# Editing a minibinder against a Bacillus cereus group DNA-binding protein

Target, a DNA-binding protein from the Bacillus cereus group, or possibly one domain of it: MNIQLEPSDIDVIVETIVGKLYEKLAPQMVELIGDLMQPDELLDKQRVYKEVFNCTATTFEDLYYSRPDFPVFDPGVRPDGSKAKLRFSRKAIEKWIAENGKTRSELF

Starting binder, 75 residues in three helices: SAEASLRYLRETLAGYTEAYVDLAREFPVERVRRHFEYFVELVEELAAGVRSPRIRQILEEAAREGRRELAALRQ

The predicted pose of the binder on its target:
């Protein structure tokens, strides 16, 4: 009377799979959430090209800032008539980089 | 019971996909997309290794849904 596989075999396999998913994904989800909850910073131009792009001012101007959709905030003119410096949201720039990035396969 | 376990697996997989989709609505898509792709690839790997046809079908369906959602994020 050798009949059916026990339903418990499926239960054990499912528990194993769910456990593997948790072990692999939980640390990555924590890392992702922590990165996403990081507060924004307003940067000046120098910090943008040095800290975000790791390039020269000339390279930044030619390759990234020249693009019409590059995120920038222009505060305009101060009450005393002087021109305020441009400000850059770190999160906006990182989003812009992500939206405009290409995979290696797209370059070839 | 086996039926309860299979339903639990299906709901767990759908829950992961929903979580990544929700995060992608609120946060930079590129960072979320990388982690979502890792999840889908893991599910595909598990599907390839499992012997149970019923469990494999559930994993394959979840992987297909994850791939559809990933493709939608690039729009």

The site is a largely helical, hydrophobic strip running from target I10, I13 and V14, through I17, V18, L21 and L25, to L32 and L36. Among its polar neighbours, target D11 hydrogen-bonds to binder S5, and target D35 forms a salt bridge with binder R31.

All structures and binding changes here are computed, not measured. Each variant is compared with the parent sequence, the best design up to that point. Residues belong to the binder unless marked as the target's.

## 1. F27L and H35I

Combining F27L and H35I is predicted to be harmful. In the parent sequence, loop residue F27 rests on target L36, and H35 in helix 2 meets target Q28 and L32. Both rings give way to aliphatic side chains that may fit less well, though the variant cannot be placed reliably.

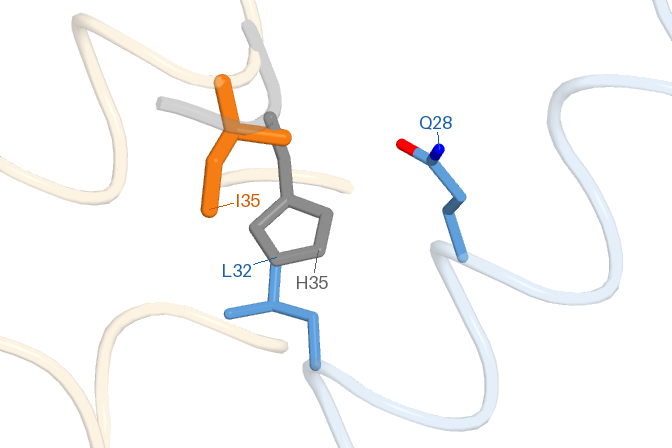
H35I on the earlier pose near target Q28 and L32, with the old side chain gray, the new orange and target residues blue. Each close-up shows one of several predicted models, with close polar atoms joined by dashes; a bond that most other predictions lack is treated as absent in the text.

## 2. Y38A and I55D

With Y38A and I55D, predicted affinity is lower. Y38 in helix 2 covers target L25 and Q28, while I55 in helix 3 sits against target I10, I13 and V14. The new pose is uncertain, but removing a ring and burying a charge are both plausible costs.

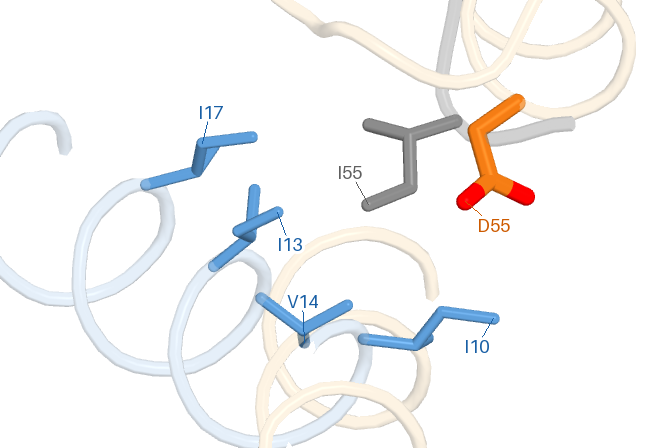
I55D on the earlier pose, beside target I10, I13, V14 and I17.

## 3. R31M and L59F

The pair R31M and L59F lowers predicted affinity. Methionine in helix 2 cannot keep the salt bridge to target D35, and phenylalanine in helix 3 may crowd target I17, which L59 touches. Without a dependable structure, both explanations remain guesses.

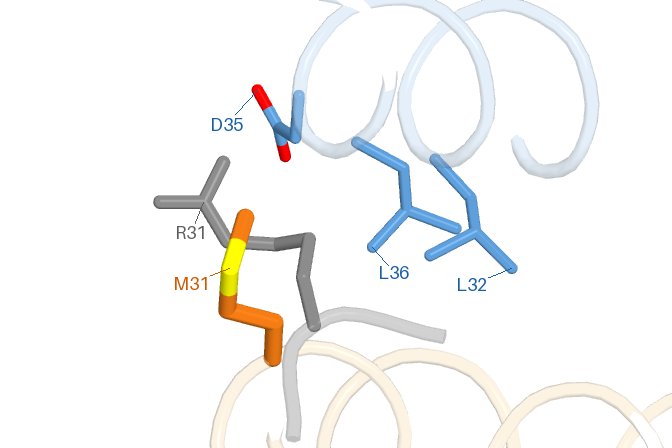
R31M with target L32, D35 and L36.

## 4. V32I and L42W

V32I with L42W, both in helix 2, is predicted to be harmful. V32 only grazes target L32 and L36, whereas L42 nestles among target L21, K24 and L25. Tryptophan may be too bulky there, although the variant's contacts are unresolved.

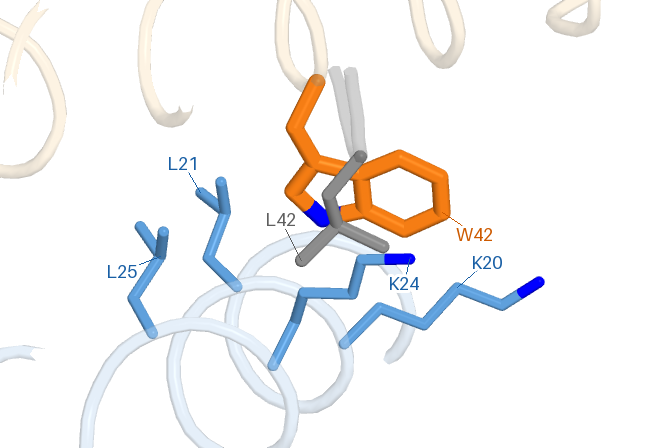
L42W with target K20, L21, K24 and L25.

## 5. L42E and I55Y

Introducing L42E and I55Y gives lower predicted affinity. No clear binding mode emerges. Glutamate could in principle pair with target K24, but would bring charge beside target L21 and L25, while tyrosine may overfill the space at target I10, I13 and V14.

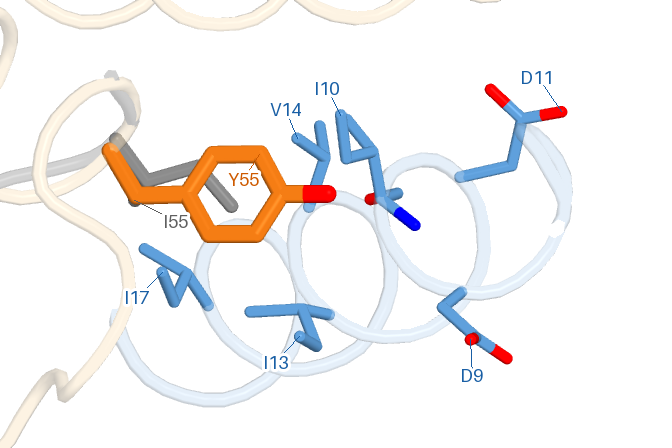
I55Y on the earlier pose, near target I10, I13, V14 and I17.

## 6. H35A and I55F

Together, H35A and I55F are predicted to be harmful. The pose is unreliable, but alanine probably loses histidine's reach to target Q28 and L32. Phenylalanine keeps position 55 hydrophobic, so any cost there would likely come from shape.

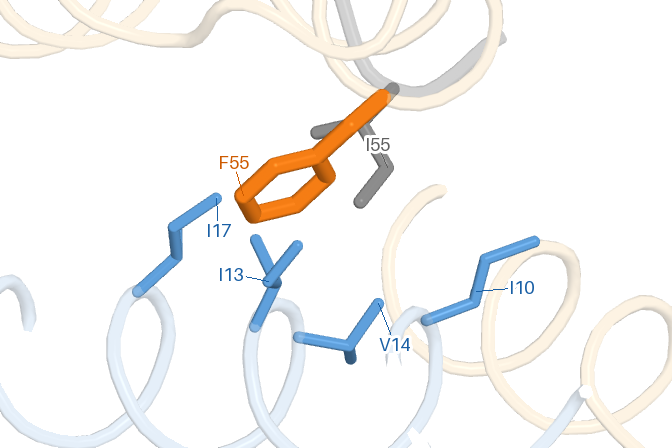
I55F on the earlier pose, beside target I10, I13, V14 and I17.

## 7. Y16D and V32S

With Y16D and V32S, predicted affinity is much lower. Y16 in helix 1 lies on target L21 and L25, in the middle of the strip. A short, charged aspartate there seems costlier than serine at peripheral position 32, but the edits are not separated and the new pose is doubtful.

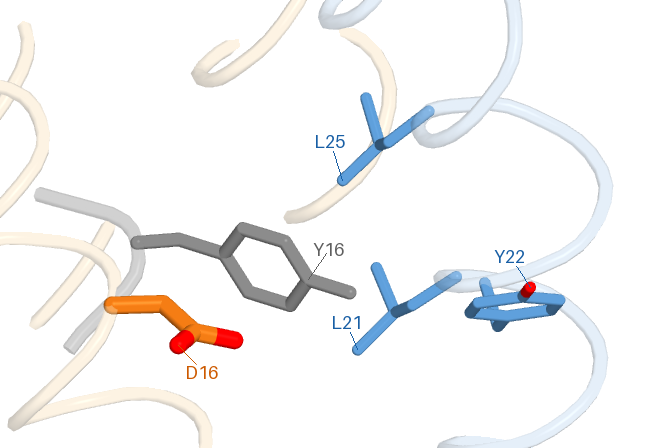
Y16D on the earlier pose, near target L21, Y22 and L25.

## 8. A2P

The single edit A2P is predicted to be helpful. Like alanine, proline touches target P7 and I10. Elsewhere, T12 now reaches target V18, and V32 settles on target L32. Proline is often comfortable at the start of a helix and may steady helix 1. A2P joins the parent sequence.

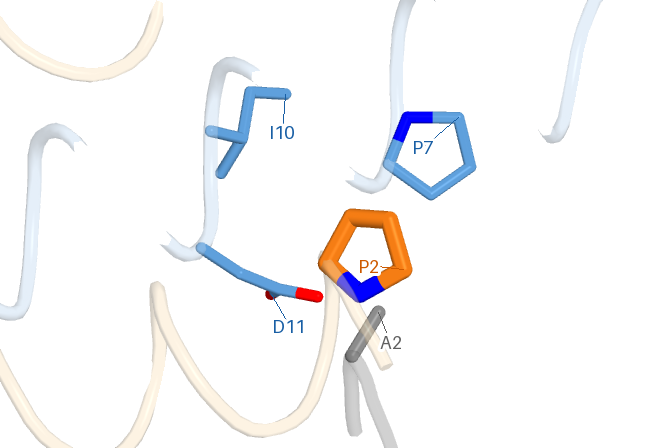
A2P with target P7, I10 and D11.

## 9. L9F and H35M

L9F plus H35M gives lower predicted affinity. In helix 1, F9 keeps leucine's contact with target V14 and adds target I17 and V18, while M35 still meets target Q28 and L32. However, Y16 loses target L21 and L59 loses target I17, suggesting that the larger ring displaces existing packing.

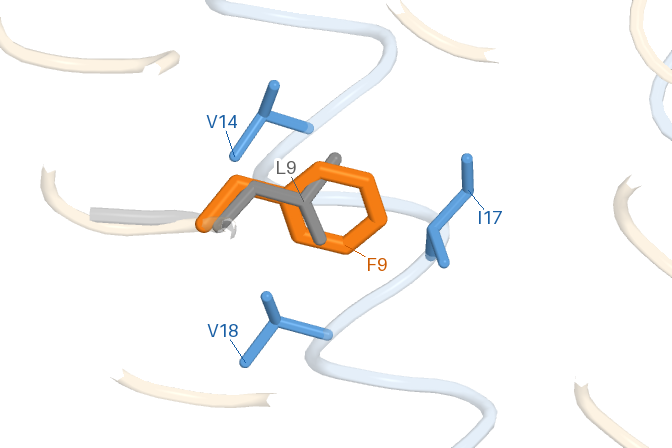
L9F with target V14, I17 and V18, the old binder overlaid on the new pose.

## 10. L9F and F39W

Pairing L9F with F39W is predicted to be harmful. W39 in helix 2 touches target L25, as phenylalanine does. F9 again extends its reach, Y16 and L59 lose the same partners as in variant 9, and P2 leaves target P7. Local gains can come with losses elsewhere.

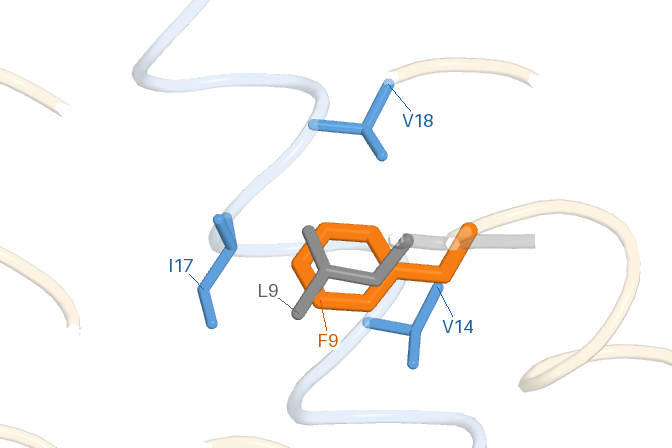
L9F with target V14, I17 and V18.

## 11. R31L

On its own, R31L makes predicted affinity much lower. Arginine here leans on target L32 and D35 and pairs with the latter's charge. Leucine cannot form that salt bridge, and the lack of a trustworthy pose suggests that this parent sequence depends on it.

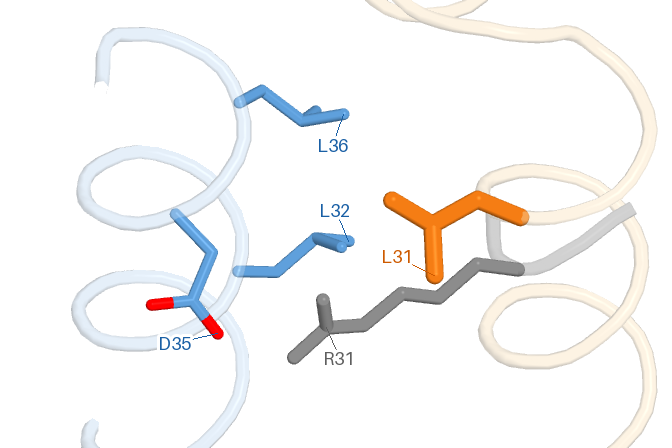
R31L on the earlier pose, near target L32, D35 and L36.

## 12. L9F

L9F alone is predicted to be very harmful. Leucine apparently suits the space by target V14 better than a rigid ring does. With no reliable pose, contacts cannot explain why this edit fares worse alone than in either pair.

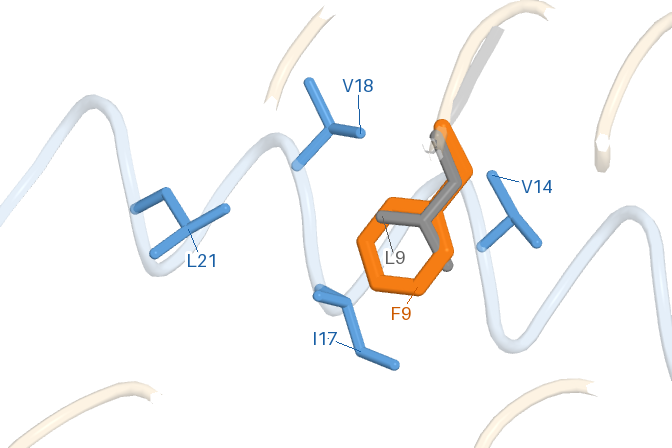
L9F on the earlier pose, beside target V14, I17, V18 and L21.

## 13. Y8W and Y20K

Y8W and Y20K, both in helix 1, give much lower predicted affinity. The original tyrosines rest on target V18 and M29, respectively. Extra bulk at the first or charge at the second could disturb this nonpolar packing, though the resulting arrangement is uncertain.

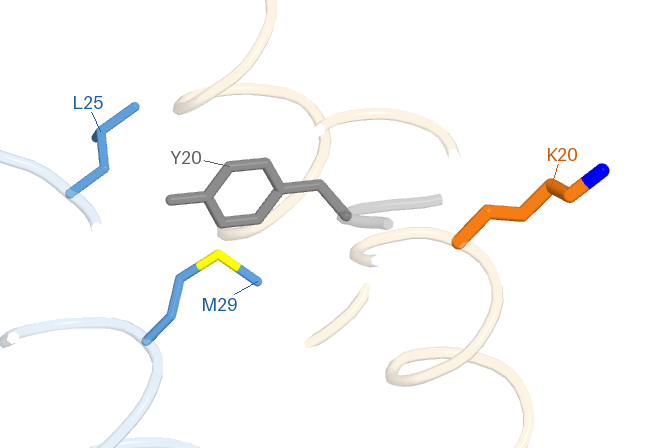
Y20K on the earlier pose, near target L25 and M29.

## 14. E30H and S52E

E30H with S52E is predicted to be helpful. Neither original residue holds a steady contact. Now H30 in helix 2 reaches target K95 and A98, and loop residue E52 lies against target I10, presumably through its methylene groups. Y20 gains target L32, R31 shifts from target L32 to L36, and the contacts T12 and V32 gained in variant 8 disappear. The wider footprint may explain the gain, with neither edit isolated. Both are carried forward.

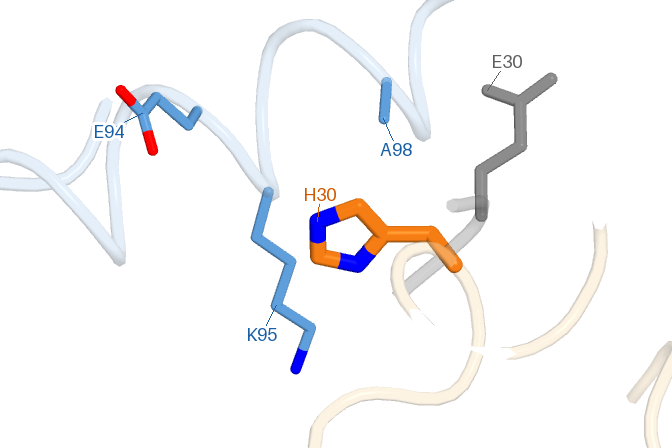
E30H with target E94, K95 and A98, the old binder overlaid on the new pose.

## 15. R31L and R34P

With R31L and R34P, predicted affinity is higher. By now R31 rests on target L36 without its salt bridge, and leucine keeps that hydrophobic contact, which may explain the contrast with variant 11. R34 in helix 2 only brushes target E31, and proline has no steady partner. Q75 gains target E99, while F27 loses target M37. Proline might reshape the helix, but its share of the effect is unknown. Both edits enter the parent sequence.

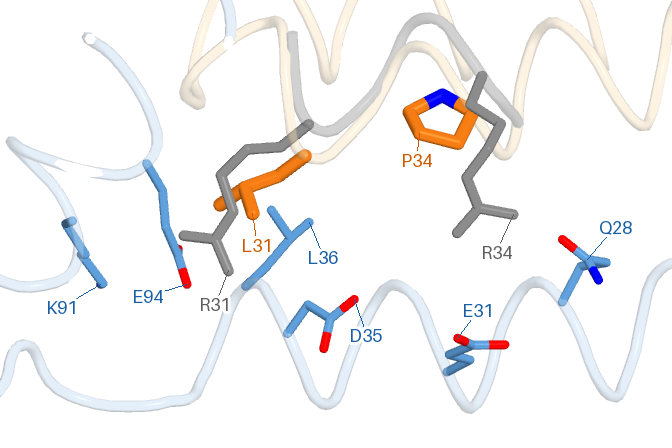
R31L and R34P with target Q28, E31, D35, L36, K91 and E94.

## 16. F27Y and I55V

F27Y with I55V is predicted to be harmless, leaving modelled affinity about the same. Y27 retains target L36, while the smaller V55 keeps target I13 but gives up I10 and V14. H30 also loses target K95, and Q75 loses target E99. Valine's similar branched, nonpolar shape may explain the tolerance. Neither edit is kept.

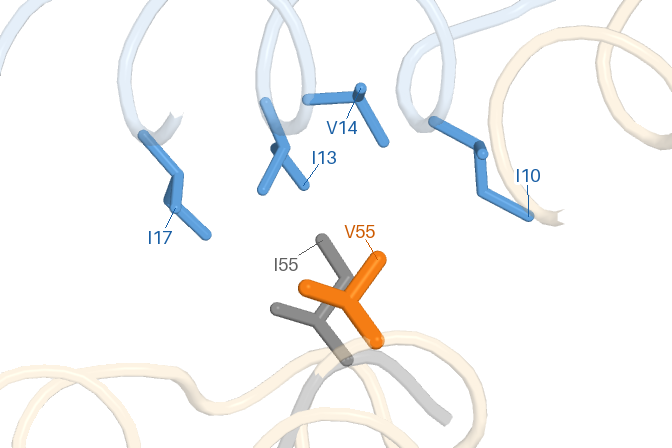
I55V with target I10, I13, V14 and I17.

## 17. F27Y

F27Y alone leaves predicted affinity essentially unchanged. The ring still meets target L36, so the added hydroxyl seems to matter little, as does the loss of Q75's contact with target E99. The parent sequence stays.

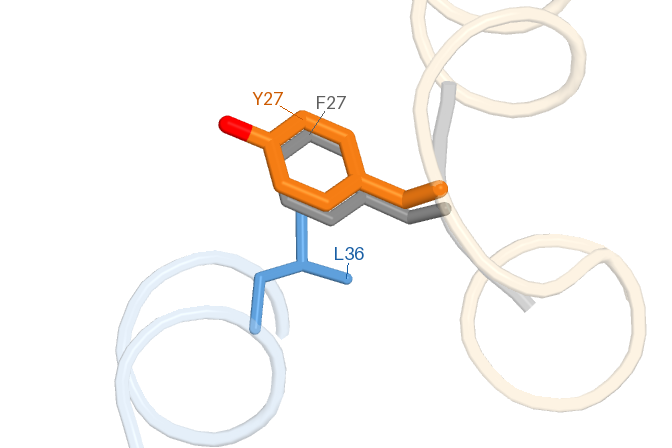
F27Y beside target L36.

## 18. R51S

R51S is predicted to be harmless, with no clear gain. Neither side chain at this loop position engages the target consistently, which probably explains the indifference. The edit is not adopted.

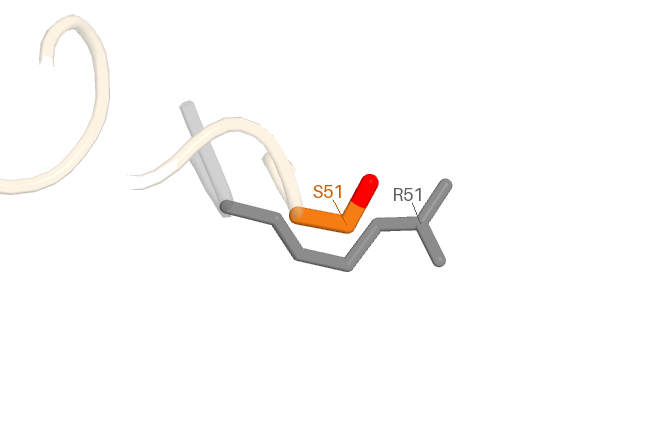
R51S, with no target residue close enough to draw.

## 19. Y20I and L31N

Combining Y20I and L31N is predicted to be very harmful. Isoleucine only skims target L32, which tyrosine covers. N31 trades target L36 for target P39 and a hydrogen bond to the backbone of target D40. Although L23 picks up target L36, Y16 loses target L21, H30 loses target A98, and H35 loses its hydrogen bond to the backbone of target Q28. The new contacts apparently fail to repay these losses.

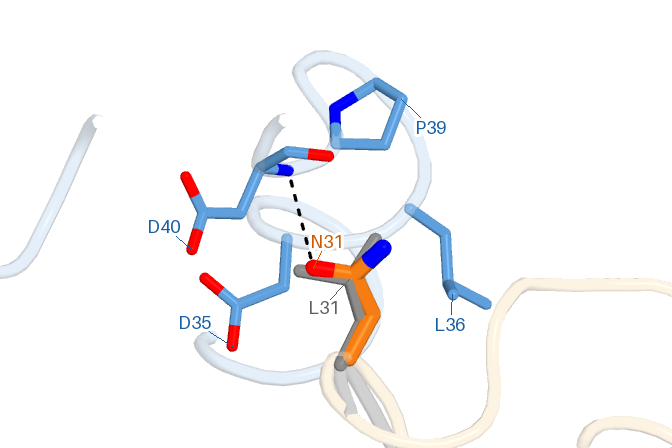
L31N with target D35, L36, P39 and D40, the old binder overlaid on the new pose.

## The final design and what the target wants

The best design is variant 15, carrying A2P, E30H, R31L, R34P and S52E. Its predicted affinity is much higher than the starting binder's, and its interface is modelled with moderate confidence.

Final sequence: SPEASLRYLRETLAGYTEAYVDLAREFPVHLVRPHFEYFVELVEELAAGVREPRIRQILEEAAREGRRELAALRQ

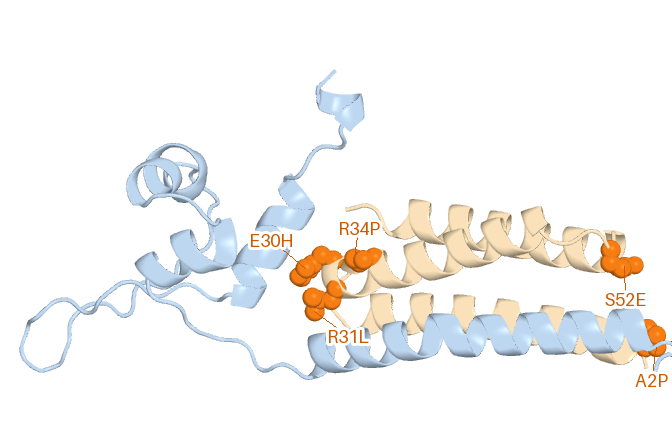
The final complex, with the target pale blue, the binder pale orange and side chains that differ from the start as orange spheres.

The predictions favor preserving the packing along the hydrophobic strip: aliphatic side chains at L9, L42, L46, I55 and L59, and rings at Y8, Y16, Y20, F27, Y38 and F39. S5 and H35 add hydrogen bonds to target D11 and Q28, respectively. Most of these preferences are inferred from contacts or paired edits. Tyrosine at 27 and valine at 55 appear tolerated.

The predicted gains lie at the edges: proline at 2 beside target I10, H30 together with E52, and L31 together with P34. Position 31 seems to need arginine while it pairs with target D35, but can accept leucine once it faces target L36.

The predictions argue most directly against phenylalanine at 9. More tentatively, they disfavor extra bulk at 42, 55 and 59, and charge at 16, 20, 42 and 55. Above all, they favor extending the interface without displacing its central packing.